# Side-chain changes in a minibinder against a PadR domain

The target is the transcription regulator PadR N-terminal domain-containing protein from Thermofilaceae.

Target sequence: METRALTRLKRKTRVEILWLYISSILSEGNSYAYDISRKINERYGFNPGRVLPYVVLGKMESEGLVRSYYAERRKYYALTDKGRQTYCLALEMLRELLQKLPETPCRESASDPKPA

Starting binder sequence: GKEKTIELSQPLADFLHALGKLMSDKSEIEERSVTEEPLEDGTVREFINFILTLVDEDGNKKIRDIDLVSIDDEGIETQAKAIIEELKSN

Computed backbone of the complex, before any changes:
């Protein structure tokens, strides 16, 4: 059974950082919002919603992280250089955080000393 | 019918994108629900509810509960334009 703390962590690391997942999908090719949402669901196991992806993509464009263009009657998005750099910096931030968090309790064997 | 995720109409997609571009950095949107009603002609009527938190330059927050009904492109476009106009006047 999942603890409430883990449930809250999942909430905070899904739709509240949707731009990160959108960026991951766009790093593999230009796409449109519906396709992006479907791929997020398939790859990351959560439904980003019907409204939120369009709004977040709009915010990302206003911040210069993506650009949009019309093709085949759909609005397509592409990561900009700023968007790719921002995505890579975000991954570095997350990796650094994980590296600073001690894993001692997770690797614990009978010989691994837990403080007191 | 079948359980399907339906692509939003282009006018609604354009409105939501525009909404995102116009929101301040601190403004947020929280999607509350999307429900669908299949119609006899094969189209889908969508009921979309979200909470819009508008933050002005002084940090004051206004919270709006927004309901959109996509019966056809004209209906949802009219509702979307009204929301955009309200944002621009505040």
């Amino acid at each position: 059974m999942e603890t409430r703390a883990l449930t809250r962590l999942k909430r905070k690391t899904r739709v509240e950082i949707l731009w990160l997942y959108i960026s991951s999908i766009l790093s593999e090719g230009n796409s449109y919002a519906y396709d992006i949402s479907r791929k997020i669901n398939e790859r990351y196991g959560f439904n980003p919603g019907r409204v939120l992806p369009y709004v977040v993509l709009g915010k990302m464009e206003s911040e210069g992280l993506v650009r949009s263009y019309y093709a085949e009657r759909r609005k397509y998005y592409a990561l900009t250089d700023k968007g790719r750099q921002t995505y890579c910096l975000a991954l570095e931030m997350l990796r650094e955080l994980l590296q600073k968090l001690p894993e001692t309790p997770c690797r614990e064997s009978a010989s691994d000393p837990k403080p007191a | 019918g079948k359980e399907k995720t339906i692509e939003l109409s282009q006018p609604l997609a354009d409105f939501l994108h525009a909404l995102g571009k116009l929101m301040s950095d601190k403004s947020e949107i929280e999607e509350r629900s999307v429900t669908e009603e299949p119609l006899e002609d094969g189209t889908v009527r969508e009921f979309i509810n979200f909470i819009l938190t508008l933050v002005d330059e002084d940090g004051n927050k206004k919270i709006r509960d927004i309901d959109l009904v996509s019966i056809d492109d004209e209906g949802i476009e009219t509702q979307a334009k009204a929301i955009i106009e309200e944002l621009k006047s505040n």

All structures and binding effects here are computed estimates, which only experiments could confirm.

## 1. Candidate I6V

With I6V, in the binder's first strand, predicted binding is about the same, so the starting design stays. The backbone hydrogen bond from I6 to target R50 disappears, and valine only grazes target Y34 and R50. That bond appears dispensable.

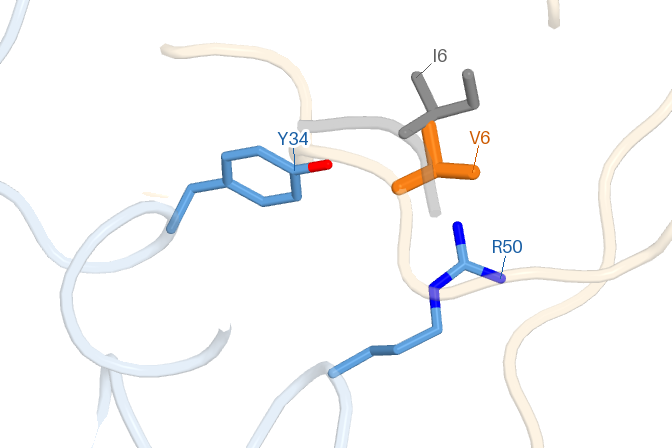
I6V beside target Y34 and R50, with the old side chain gray, the new one orange and target residues blue. Only one of the repeated predictions is pictured each time, with dashes for its possible hydrogen bonds; the discussion ignores those that don't recur across predictions.

## 2. Candidate E7S, L16F, K21P, I29H

E7S, L16F, K21P and I29H give a poorer predicted binder and are dropped. Serine loses the salt bridge to target R74. In the first helix, phenylalanine keeps leucine's contacts with target V51 and V55 but not Y54, while proline may strain the backbone. Histidine shifts position 29 from target V55 to V51. Any of these could contribute.

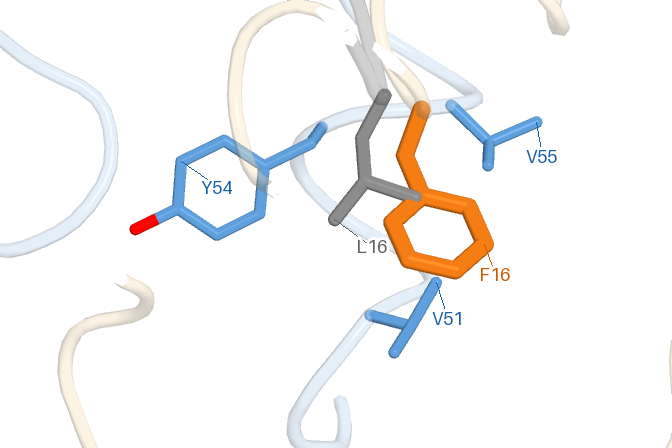
L16F with target V51, Y54 and V55.

## 3. Candidate E46V

E46V, in the third strand, leaves predicted binding essentially unchanged and is not kept. Glutamate forms a salt bridge with target R50, whereas valine makes no lasting contact. The charge pair seems to add little, perhaps because binder E36 also pairs with R50.

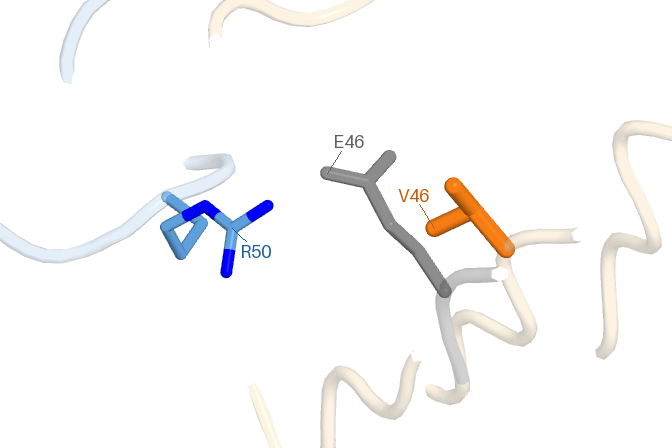
E46V near target R50.

## 4. Candidate L8Y, S24A, E31D, I48P

Combining L8Y, S24A, E31D and I48P yields a comparable predicted binder, which is not adopted. In the second strand, the shorter aspartate still hydrogen-bonds to the backbone of target R50 but no longer to V51. New packing may compensate: binder Y8 adds target R50 to its contact with Y54, and binder P48 lies against R50 and V51.

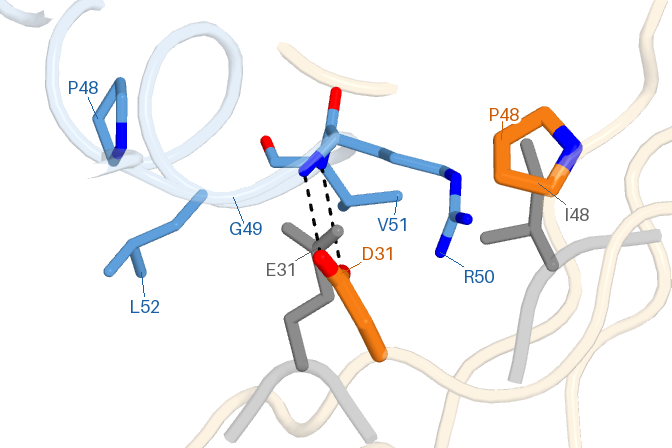
E31D and I48P beside the target stretch from P48 to L52.

## 5. Candidate E7K, L16A, K21R, I29L

The candidate carrying E7K, L16A, K21R and I29L is a much poorer predicted binder and is discarded. No reliable binding arrangement emerges, so explanations rest on the old contacts. Lysine would bring a positive charge toward target R74, and alanine would remove most of the side chain covering target V51, Y54 and V55.

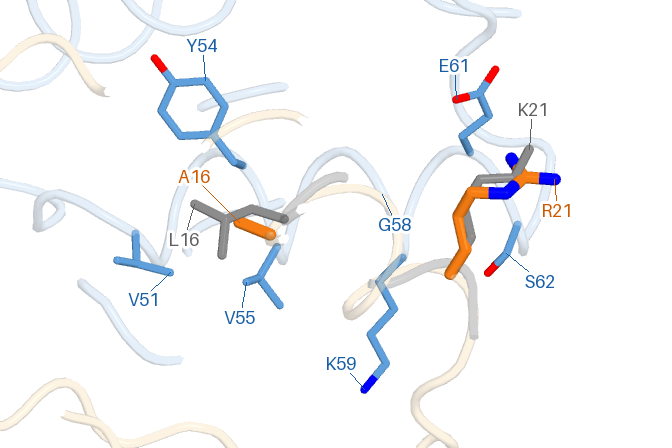
K21R and L16A with target residues including V51, Y54, V55, G58 and S62.

## 6. Candidate Q10Y

Q10Y, in the loop before the first helix, makes little difference to predicted binding and is left behind. Glutamine and tyrosine both rest against target Y70, and the aromatic ring brings no evident advantage.

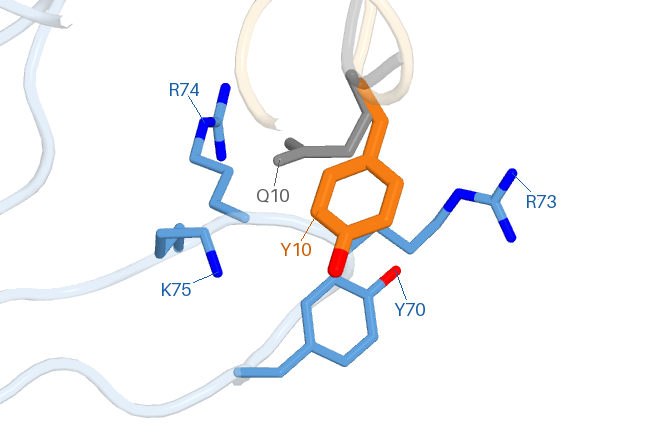
Q10Y near target Y70, R73, R74 and K75.

## 7. Candidate I6L, E7M, A13S, E31N

Together, I6L, E7M, A13S and E31N make a poorer predicted binder, so the starting design remains. Methionine touches target Y34 and R74 but cannot form a salt bridge, and position 6 loses its backbone bond to target R50. Asparagine gives up glutamate's hydrogen bonds to the backbone of target R50 and V51, a plausible cost, though not one tested alone.

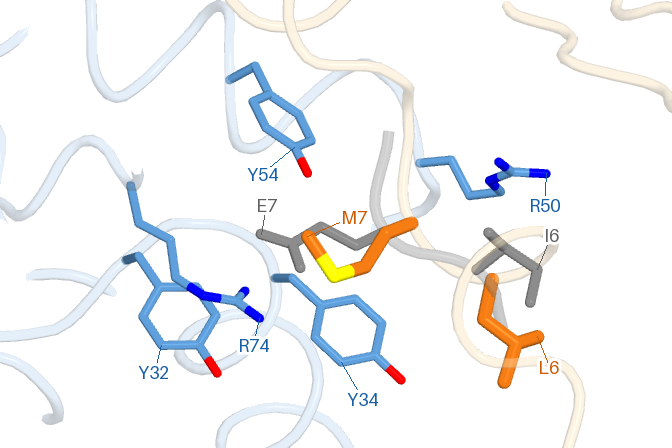
E7M and I6L with target Y32, Y34, R50, Y54 and R74.

## 8. Candidate Q10W, G20D, E31Y, I48M

Q10W, G20D, E31Y and I48M produce a far poorer predicted binder and go no further. The complex cannot be modelled with confidence. Binder G20 lies close to target V55, G58 and K59, where aspartate may not fit, and tyrosine at 31 lacks the carboxylate suited to the target's backbone amides.

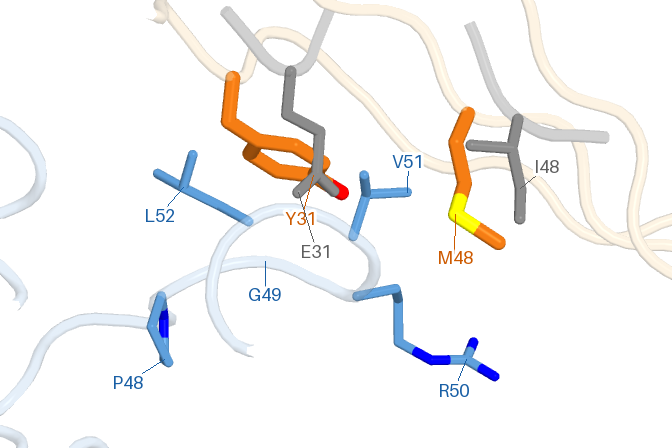
E31Y and I48M, laid onto the earlier design's pose, beside target P48 to L52.

## 9. Candidate E46M

E46M gives a better predicted binder and becomes the best design so far. The salt bridge to target R50 gives way to a glancing methionine contact. Valine also removed the charge, without benefit, so charge removal is an insufficient explanation, and the contacts leave the gain unexplained.

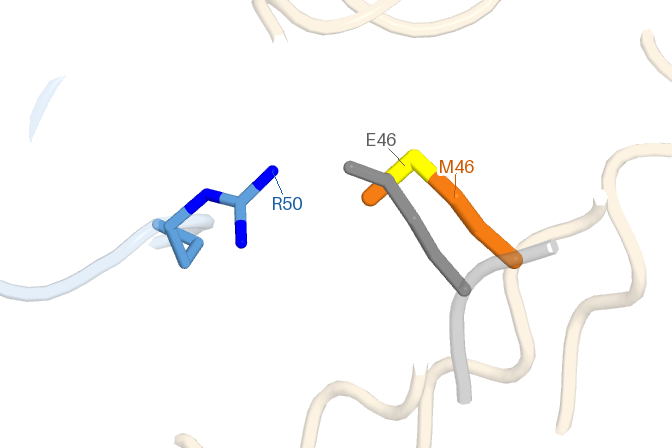
E46M beside target R50.

## 10. Candidate G75E

Adding G75E yields about as good a predicted binder as the best design so far, and the change is set aside. Neither glycine nor glutamate at this loop position holds a contact with the target in these models.

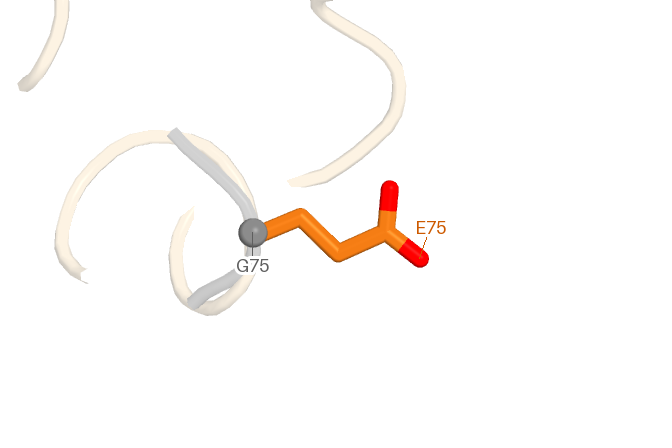
G75E, with no target residue close enough to be drawn.

## 11. Candidate E7L, G20L, I29V, M46F

With E7L, G20L, I29V and M46F, the design is a much poorer predicted binder, and the set is rejected. No dependable model of the complex results. Leucine at 7 cannot pair with target R74, and leucine at 20 may crowd target V55, G58 and K59. The changes at 29 and 46 could matter too.

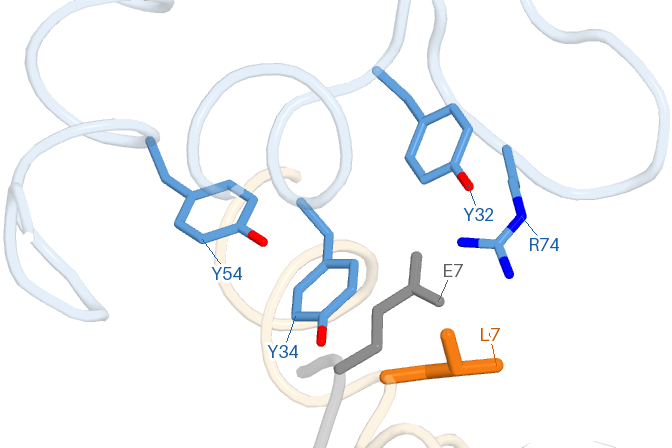
E7L with target Y32, Y34, Y54 and R74.

## 12. Candidate E7K, L16H, K21L, I29K

A far poorer predicted binder results from E7K, L16H, K21L and I29K, none of which is retained. Its placement on the target is uncertain. The charge facing target R74 is reversed, and polar side chains replace binder L16 and I29, probably a poor match for the nonpolar surface around target V55.

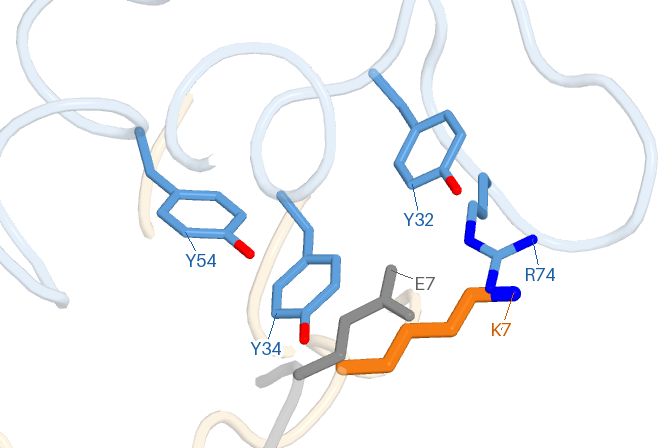
E7K, laid onto the earlier design's pose, near target Y32, Y34, Y54 and R74.

## 13. Candidate Q10I, H17N, K21R, D72V

Q10I, H17N, K21R and D72V leave predicted binding roughly level and are not carried forward. In the first helix, histidine hydrogen-bonds to target E61 and Y77. Asparagine keeps the Y77 bond and trades E61 for target K75 and the backbone of Y54. The binder shifts, and its D14 pairs with target K75 while its E7 releases target R74. Binder R21 sits near the like charge of target K75, so gains and losses may cancel.

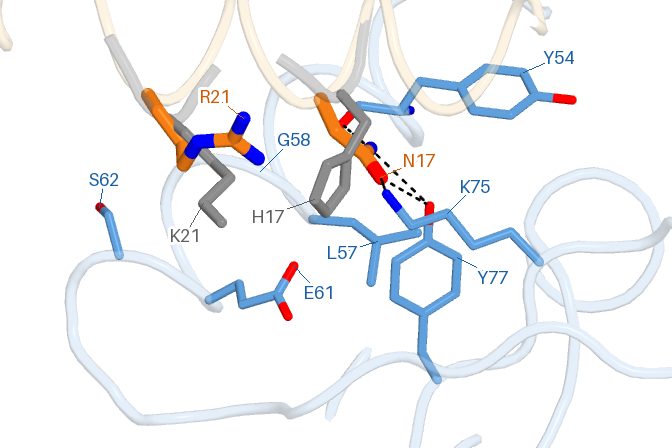
H17N and K21R with target residues including Y54, E61, S62, K75 and Y77.

## 14. Candidate A13V, H17Y, E31G, F50M

The set A13V, H17Y, E31G and F50M is a much poorer predicted binder and is abandoned. Valine still touches target Y54, and tyrosine packs broadly, hydrogen-bonding to target E61 and S68 instead of E61 and Y77. Glycine removes all of E31's contacts, including bonds to the backbone of target R50, V51 and L52. That loss is a likely contributor.

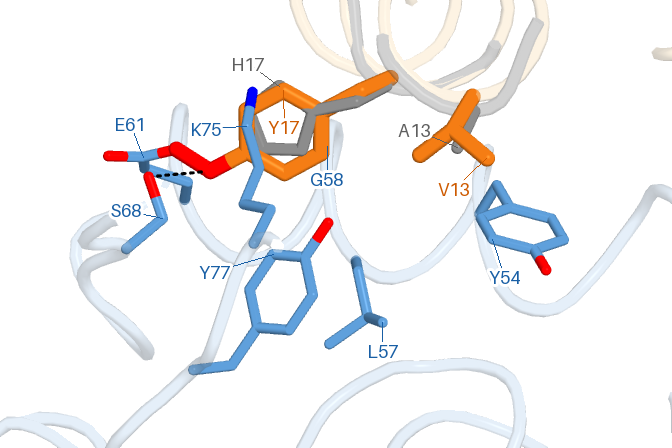
H17Y and A13V with target residues including Y54, E61, S68 and Y77.

## 15. Candidate D25Q

D25Q, in the loop after the first helix, gives a similar predicted binder and is not taken up. Glutamine removes a like-charge encounter with target E63, rests against that residue, and makes a backbone hydrogen bond to target K59. The tidier chemistry brings no clear gain.

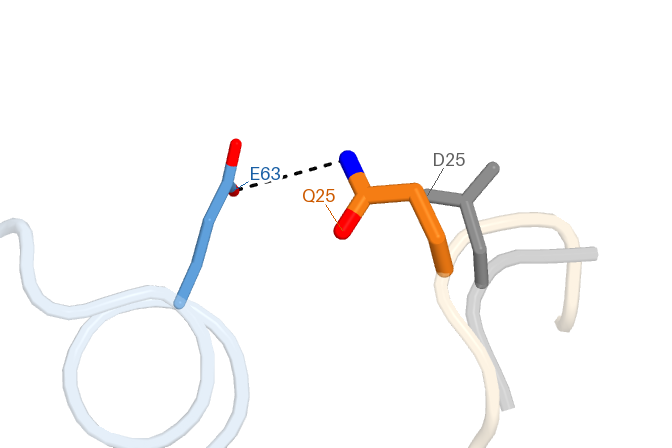
D25Q beside target E63.

## 16. Candidate H17N, R64Y, V69D, G75E

H17N, R64Y, V69D and G75E make a better predicted binder, now the best design so far. Only asparagine contacts the target steadily, again bonding to K75, Y77 and the backbone of Y54. Binder E7 loses its salt bridge to target R74, which now hydrogen-bonds to binder T5. Asparagine's network may help, but candidate 13 had it without improving, so the credit belongs to the combination.

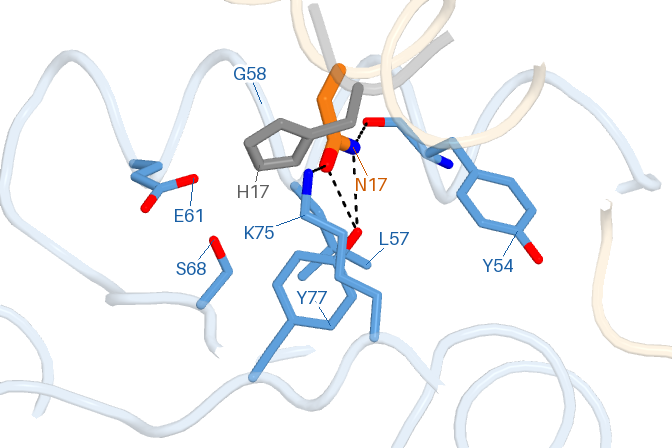
H17N with target residues including Y54, G58, E61, K75 and Y77.

## 17. Candidate S70I, D72V, I76V, E85T

Introducing S70I, D72V, I76V and E85T gives a better predicted binder, which takes over as the best design so far. None of the replaced residues held a target contact. Now V72, in the fourth strand, packs against target Y34, and V76, in the fifth, against target R73 and R74. Binder P11 and D14 settle onto target Y70 as T5 and I6 lose contacts. The valines plausibly suit the aromatic ring and arginine stems, although D72V made no such contact in candidate 13.

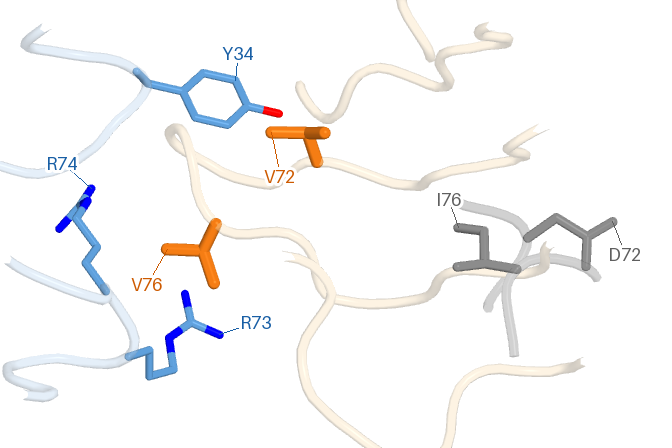
I76V and D72V with target Y34, R73 and R74, the old binder laid onto the new pose.

## 18. Candidate A13G, N17R, V72I, V76A

A13G, N17R, V72I and V76A give a far poorer predicted binder and are not kept. Glycine surrenders most of alanine's packing against target Y54 and K75. Arginine retains the bond to target Y77, but loses those to Y54 and K75 and brings a like charge near K75. Both valine contacts vanish. The damage may be spread across these sites.

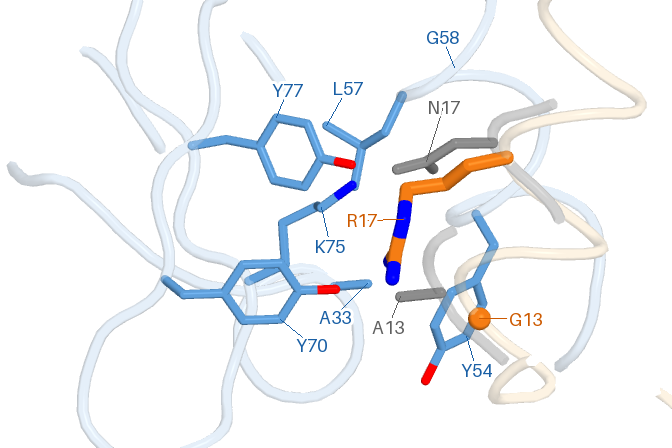
N17R and A13G with target residues including Y54, G58, Y70, K75 and Y77.

## The final design and what the target wants

Candidate 17 is the best overall and a far better predicted binder than the start. It carries H17N, E46M, R64Y, V69D, S70I, D72V, G75E, I76V and E85T.

Final binder sequence: GKEKTIELSQPLADFLNALGKLMSDKSEIEERSVTEEPLEDGTVRMFINFILTLVDEDGNKKIYDIDLDIIVDEEVETQAKAIITELKSN

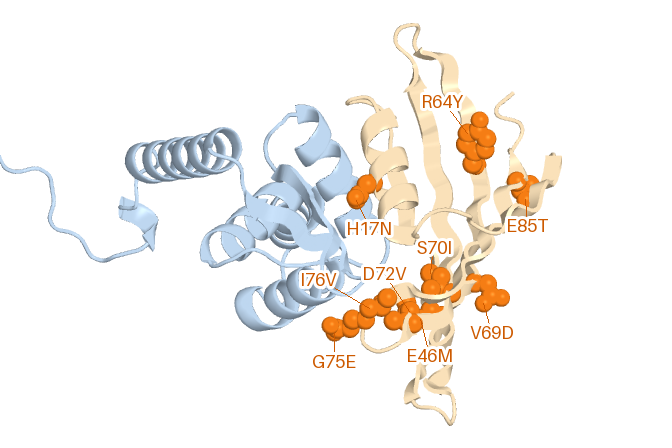
The final complex, with the target pale blue, the binder pale orange and side chains that differ from the start as orange spheres.

Mostly on the evidence of grouped changes, the predictions favor nonpolar side chains at binder 13, 16 and 29, against target Y54 and V55. They favor compact, polar asparagine at 17, bonding to target Y54, K75 and Y77, with binder D14 nearby pairing with K75.

Around target R50 and V51, the preferred arrangement is a carboxylate at binder 31 for the backbone, methionine at 46, and packing from binder I48 and F50. Valines at binder 72 and 76 suit target Y34, R73 and R74. Between them, binder E75, initially out of contact, hydrogen-bonds to target Y32 and forms a salt bridge with R38 in the final model.

The predictions argue against combinations that replace binder G20, make 16 and 29 polar, remove the carboxylate at 31, or trim 13 and 76 while placing arginine at 17. Salt bridges need judging in context, since the design improves while losing those made by binder E7 and E46.